The target was a bacterial MbtH-like domain-containing protein, from a family of small partners of the enzymes that assemble nonribosomal peptides.

Target sequence: MDELEDRRLYHVVVNDEEQYSIWADGSEIPAGWRTAGFTGDRAACLAHIEQVWTDLRPRSLREWAASNA

Starting minibinder, 85 residues: QKLSKKVQKLLRKLQRYIENNDPDSAKAVQFNIIVKRIEKHPIPLEEIAAFLQELIEAFEDDEELVELAEELLDAVAEQLEEEEQ

Predicted complex (target, then binder):
Amino acid sequence: MDELEDRRLYHVVVNDEEQYSIWADGSEIPAGWRTAGFTGDRAACLAHIEQVWTDLRPRSLREWAASNA
Amino acid sequence: QKLSKKVQKLLRKLQRYIENNDPDSAKAVQFNIIVKRIEKHPIPLEEIAAFLQELIEAFEDDEELVELAEELLDAVAEQLEEEEQ
Repeated sequence: MDELEDRRLYHVVVNDEEQYSIWADGSEIPAGWRTAGFTGDRAACLAHIEQVWTDLRPRSLREWAASNA
Repeated sequence: QKLSKKVQKLLRKLQRYIENNDPDSAKAVQFNIIVKRIEKHPIPLEEIAAFLQELIEAFEDDEELVELAEELLDAVAEQLEEEEQ
């Protein structure tokens, strides 16, 4: 049963803080999130996130840190 | 920057709670991804605190999750004070 979910398609999604997650295909993307334009199995989505989400800090924290440097 | 054992234990506890009780929200999945990365490659404690504050705001109706996140936030703050002194 659980193996079906591991082979399921996911969308990489992103929020306004430039933070990333995945969301199962066939489910409505929740409010506050939008597609980042990548779809694949769970492993492919996580690998894509590794490539694009290099600074884990939320966007607001990065801006605060830049202002206080 | 090295996480204290207390912080590490609380991170694992919080991760398991999210996996078992609230796996269906994109925010919970995002936080689980962050926790797994932190365990492999620790990040600055300030970033961990920001994630925890965001988690608390996002899930304030989940009393048990908030309690775990607050406990972890306290441990992070304690370590930050020790490192600044």

The target's site included strand residues V13 and Q19 through W23, loop residues P30, W33 and W53 through P58, and helical residues R42, L46, I49, E50 and L61. The binder faced it mainly with helices 2 and 3. All structures were computer models, and all effects on binding were predicted from them rather than measured. Each variant was made from the best design so far, called the parent.

## Variant 1: D24E, A26V and E54S

In the starting binder, loop residue D24 grazed target W23. A26, in helix 2, made a backbone hydrogen bond to target S21 and packed on W23 and W33, while E54, in helix 3, hydrogen-bonded to target Q19. The triple variant was predicted to bind more avidly and became the parent.

V26 added target P30 to alanine's contacts, and E24 and S54 kept those of their predecessors. Binder E47, A50 and F51 gained packing on target D55, R57 and W53, respectively. Valine may have filled its hydrophobic niche better, but no single swap could be credited.

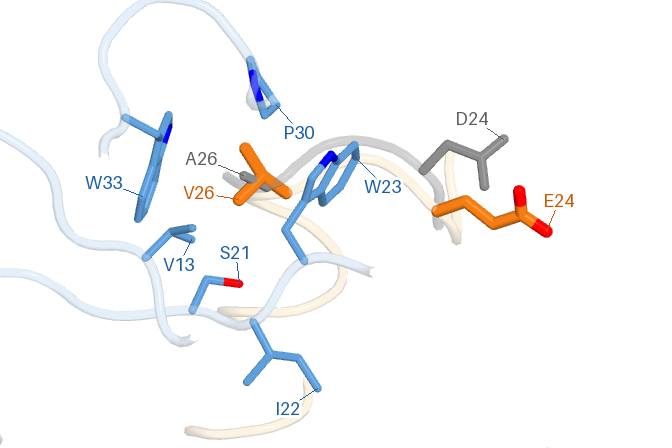
A26V and D24E near target S21, W23, P30 and W33, with old side chains gray, new ones orange and target residues blue. In every panel, a dashed line is a polar contact in that particular model; a bond that most other predictions lack is treated as absent in the text.

## Variant 2: V26P

Binder V26 lay against target W23, P30 and W33, its backbone bonded to S21. Predicted binding by V26P trailed that of the parent, so valine stayed.

Proline kept all these contacts, leaving the loss unexplained. Its ring may have constrained the start of helix 2 unfavorably.

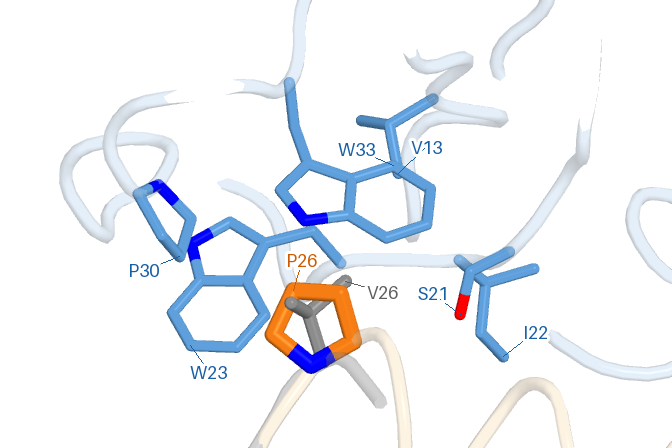
V26P with target S21, W23, P30 and W33.

## Variant 3: K27F, I34T and E47R

In helix 2, K27 packed on target W33, and I34 on W53 and L56. E47, in helix 3, lay against target D55, L56 and R57 and hydrogen-bonded to the L56 backbone, despite sharing the charge of D55. With these swaps, the modelled complex seemed far more loosely bound, and they were dropped.

The variant could not be placed reliably on the target. Threonine offers less hydrophobic surface than isoleucine, and arginine could repel target R57, but the blame could not be divided.

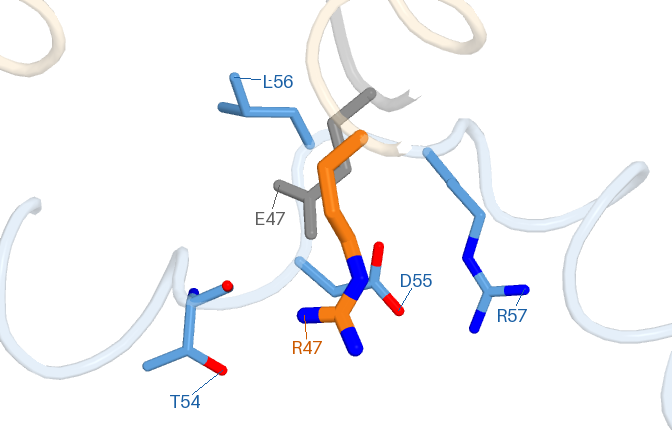
E47R with target T54, D55, L56 and R57.

## Variant 4: Q30M

Binder Q30, in helix 2, hydrogen-bonded to the backbone of target Y20, made a backbone bond with S21 and packed on W53. The computed interface of Q30M was better than the parent's, and the swap was kept.

Methionine lost the Y20 bond but retained the S21 bond and packed on target Q19, W33 and W53, while binder K27 eased off W33. A flexible nonpolar chain probably suited the space between two tryptophans better than an amide did.

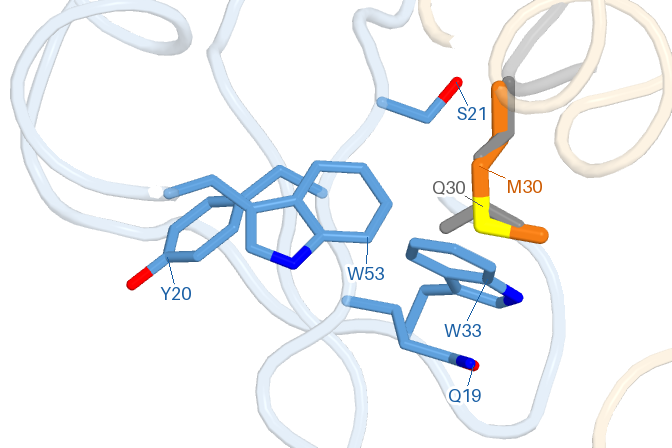
Q30M among target Q19, Y20, S21, W33 and W53.

## Variant 5: R37K

R37, in binder helix 2, hydrogen-bonded to the backbone of target W53. The predicted affinity of R37K was about the same as the parent's, and arginine remained.

Lysine preserved the bond and added packing on target L56. Either long, positive side chain could apparently serve as the donor.

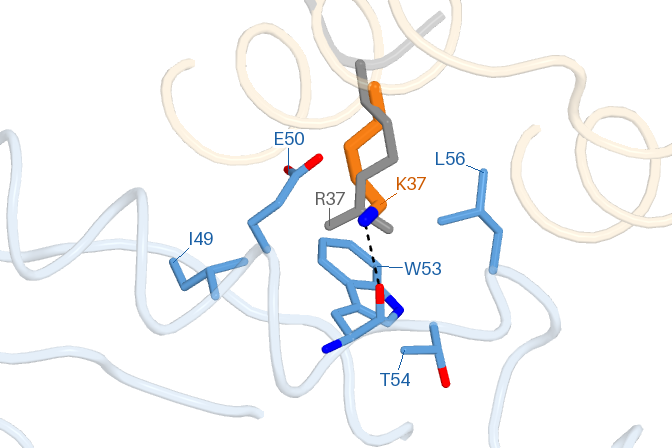
R37K near target E50, W53 and L56.

## Variant 6: F51I

F51, in binder helix 3, packed on target W53. Once F51I was introduced, the modelled interaction weakened, so the parent stood.

Isoleucine touched target L56 instead. Binder I33 and R37 picked up W53 and L56, respectively, but I34 lost L56, and E47 lost its D55 packing and its bond to the L56 backbone. A shorter, branched side chain probably could not replace a broad ring against tryptophan.

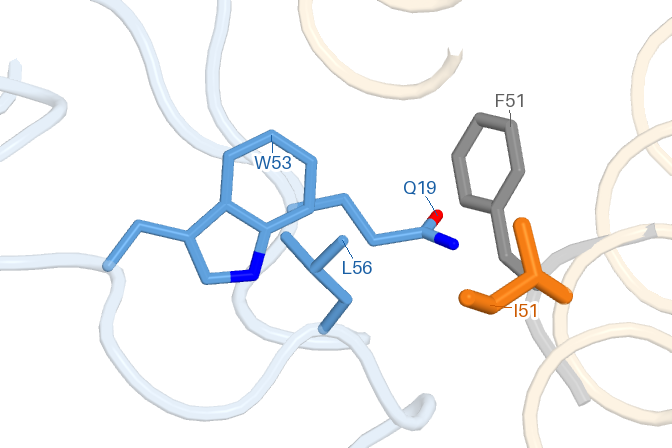
F51I with target Q19, W53 and L56.

## Variant 7: S25F

Binder loop residue S25 only brushed target W23. The S25F variant was expected to bind less avidly than the parent and was set aside.

Phenylalanine found no lasting partner, although binder E24 gained packing on target W23 and P30, and M30 on Y20. These contacts did not explain the decline; serine may simply have suited the turn into helix 2 better.

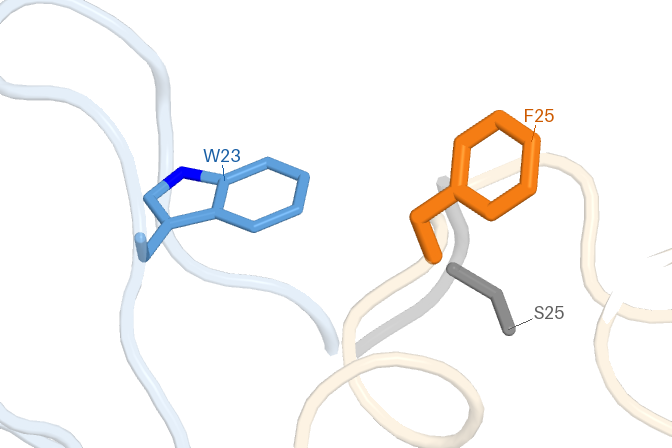
S25F beside target W23.

## Variant 8: I43V

I43, in the loop before binder helix 3, packed on target L56. Computed binding by I43V surpassed that of the parent, and valine was carried forward.

Valine touched the same leucine, so the contacts gave no clear reason. One fewer carbon may have allowed a more comfortable fit.

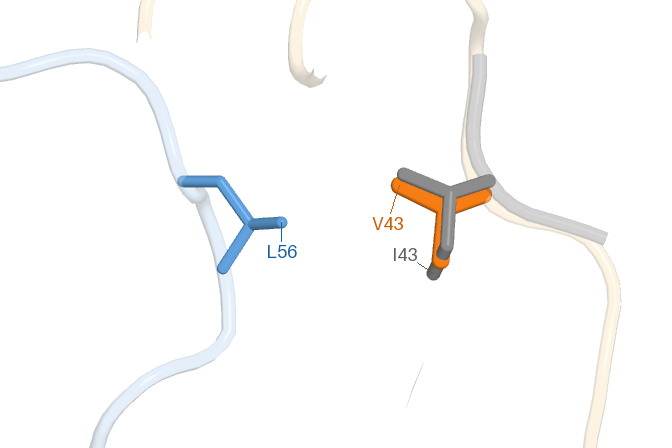
I43V beside target L56.

## Variant 9: E47T

Binder E47 packed on target D55 and L56 and hydrogen-bonded to the L56 backbone. With E47T, the predicted complex seemed much more loosely bound, so glutamate stayed.

Threonine packed on target L56 and R57 but made no hydrogen bond. Among several shifts nearby, binder F51 lost target W53 and I33 lost S21. Glutamate's reach to the loop backbone probably outweighed any repulsion from D55.

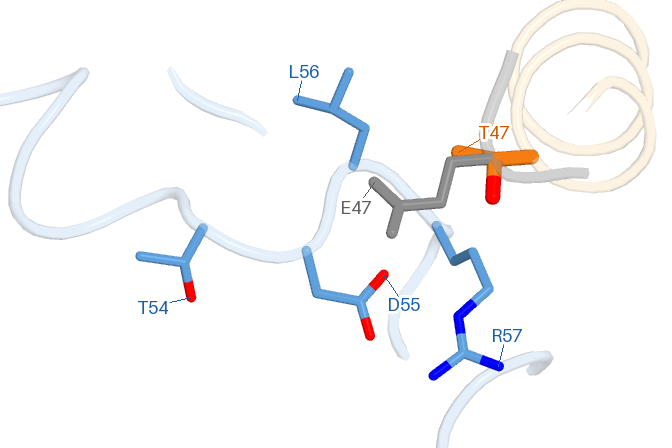
E47T with target T54, D55, L56 and R57.

## Variant 10: V26P, K27Y and E47T

Binder V26 packed on target W23, P30 and W33, K27 skimmed W33, and E47 bonded to the L56 backbone. The modelled interface of this variant was far worse than the parent's, and none of the swaps was kept.

Proline retained valine's contacts and tyrosine packed on target W33, but threonine again lacked the hydrogen bond. Binder M30 and I33 also lost their contacts with target S21, and V43 lost L56. V26P and E47T had each been unfavorable alone and could account for the result, leaving tyrosine's effect unknown.

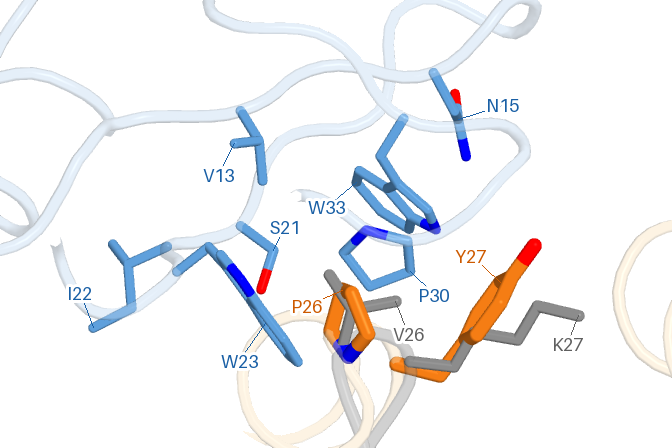
V26P and K27Y near target S21, W23, P30 and W33.

## Variant 11: A50G

A50, in binder helix 3, packed on target R57. The A50G variant's predicted affinity was higher, and it became the parent.

Glycine made only glancing contact with target P58 and L61, and binder K36 now lay near the like-charged target R42. Although glycine usually destabilizes helices, removing the methyl group may have let this one settle more easily against the target loop.

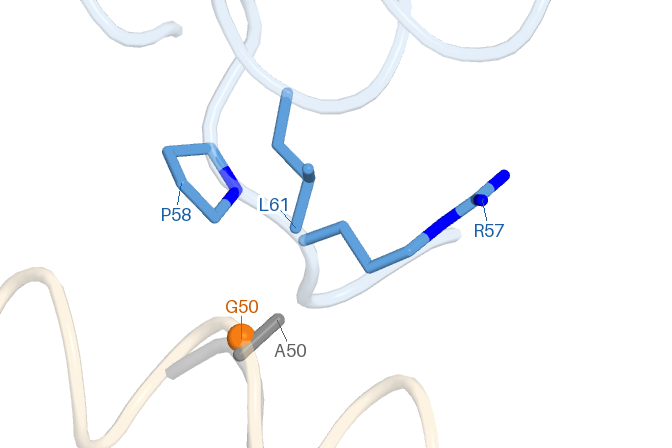
A50G with target R57, P58 and L61.

## Variant 12: E46D

E46, in binder helix 3, barely reached target R57. Once E46D was introduced, the computed interaction persisted essentially unaltered, and the parent was retained.

Aspartate was equally peripheral, suggesting that the length of this acid mattered little.

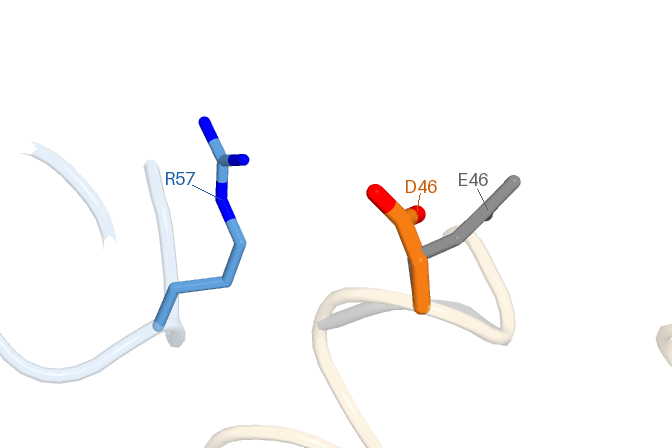
E46D beside target R57.

## Variant 13: V26P

In the current parent, V26 still bonded to target S21 and packed on W23, P30 and W33. The V26P variant was predicted to bind less avidly and was not adopted.

Proline again kept the local contacts, but binder M30 lost target W33, I33 lost S21, and K36 moved away from R42. This fitted the idea that proline subtly shifted helix 2.

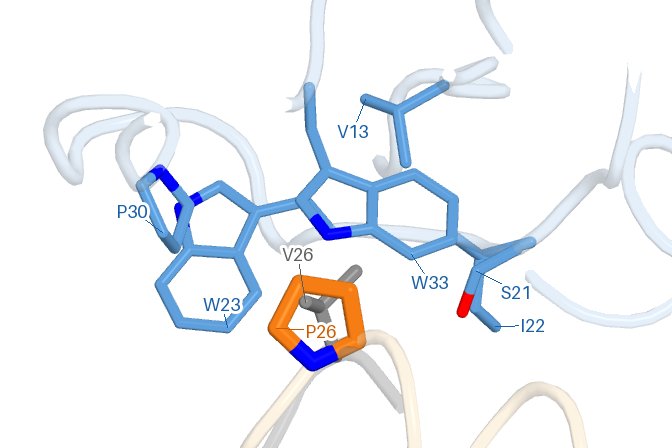
V26P among target S21, W23, P30 and W33.

## Variant 14: K36D

K36, in binder helix 2, sat near target R42, putting two positive charges together. Modelled binding by K36D resembled that of the parent, so lysine stayed.

Aspartate removed the like-charge pairing but formed no stable contact. The repulsion had probably been mild, and the short acid gained no salt bridge.

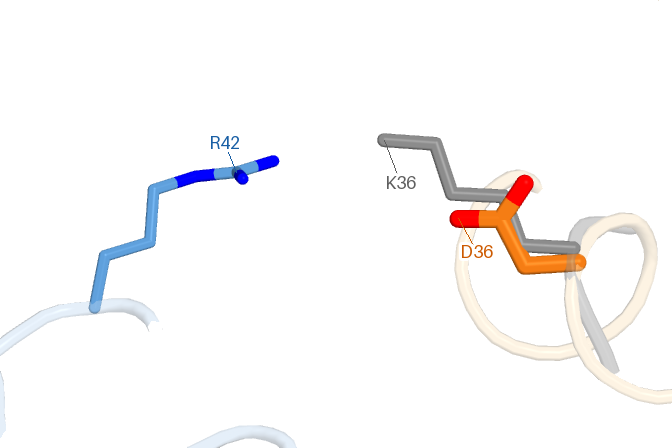
K36D beside target R42.

## Variant 15: G50R

Binder G50 lightly touched target P58 and L61. With G50R, the computed complex seemed far more loosely bound, and glycine remained.

Arginine packed on target R57 and L61, while binder E47 lost its packing on L56. Its bulk probably crowded the loop, and its charge may have been unwelcome beside R57.

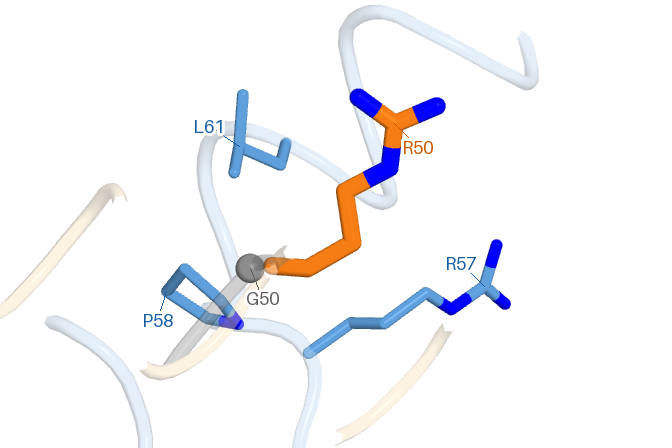
G50R with target R57, P58 and L61.

## Variant 16: F51I

Binder F51 still rested on target W53, now with glycine as its neighbor. The predicted interface of F51I was far worse than the parent's, and the swap was discarded.

Isoleucine again met target L56 instead. Binder I33 gained W53 but lost S21, and I34 lost L56. As before, the ring appeared to help seat the surrounding hydrophobic cluster.

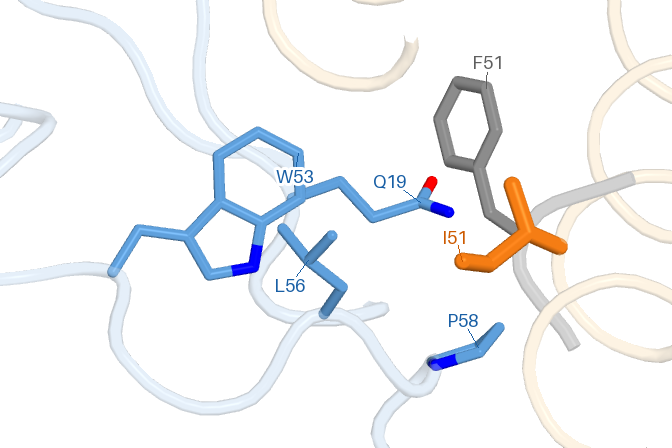
F51I with target Q19, W53, L56 and P58.

## Variant 17: E24D

Binder loop residue E24 grazed target W23, and E24D restored the starting residue. Predicted affinity was about the same, so E24 stayed.

Aspartate made the same marginal contact. This suggested that the first variant's gain had come from A26V, E54S or both.

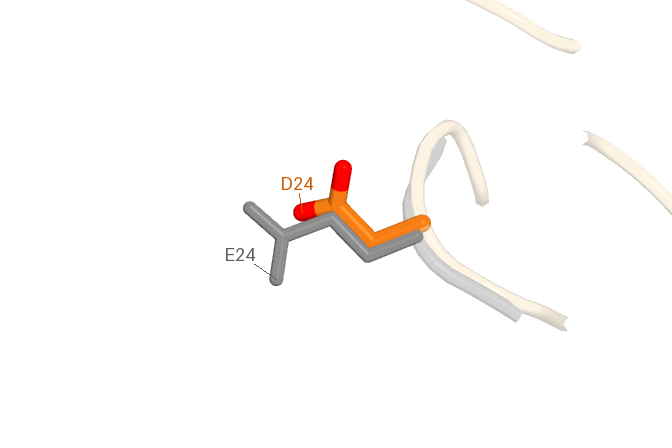
E24D, with no target residue close enough to be drawn.

## Variant 18: G50L

Binder G50 sat at the edge of target P58 and L61. Once G50L was introduced, the modelled interaction weakened sharply, and glycine was kept.

Leucine packed on target R57 and L61, as arginine had. Since it was uncharged, bulk was the likelier shared problem, consistent with glycine's advantage over alanine.

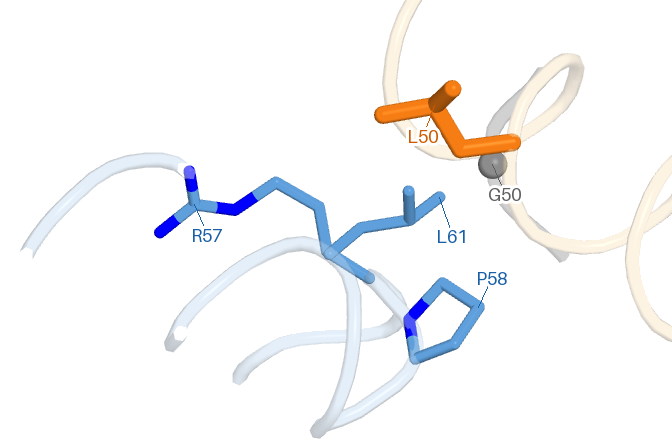
G50L with target R57, P58 and L61.

## The overall best design

The best design was variant 11, carrying D24E, A26V, Q30M, I43V, A50G and E54S. It was predicted to bind far better than the starting binder, with a confidently modelled interface.

Final sequence: QKLSKKVQKLLRKLQRYIENNDPESVKAVMFNIIVKRIEKHPVPLEEIAGFLQSLIEAFEDDEELVELAEELLDAVAEQLEEEEQ

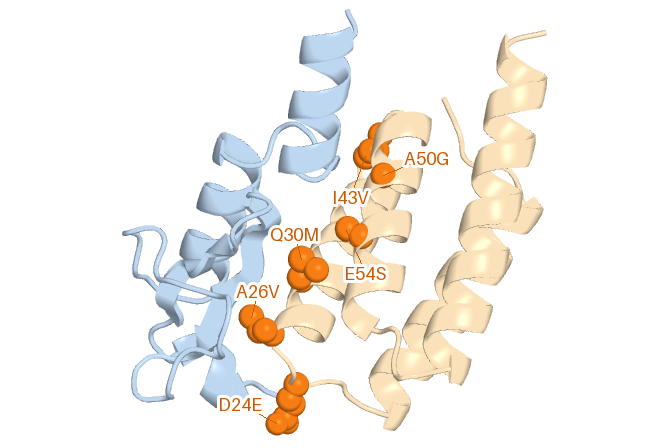
The final complex, with the target pale blue, the binder pale orange and side chains that differ from the start as orange spheres.

The predictions favored a nonpolar face on binder helix 2: valine at 26 against target W23, P30 and W33, and methionine at 30 between target W33 and W53, both with backbone bonds to S21. Binder V29 covered target I22, I33 met L46 and I49, and I34 met W53 and L56, though none was tested alone. Binder position 37 accepted arginine or lysine as a donor to the target W53 backbone, with arginine also forming a salt bridge to target E50 in the final model.

Along the target's W53 to P58 loop, the models favored binder valine at 43 against L56, glutamate at 47 to reach the L56 backbone, glycine at 50 and an aromatic ring at 51 against W53. Binder S54 bonded to target Q19 and packed on P58, while positions 24, 36 and 46 tolerated the swaps tried. The predictions argued against phenylalanine at binder position 25, proline at 26, threonine at 47, isoleucine at 51 and bulky side chains at 50.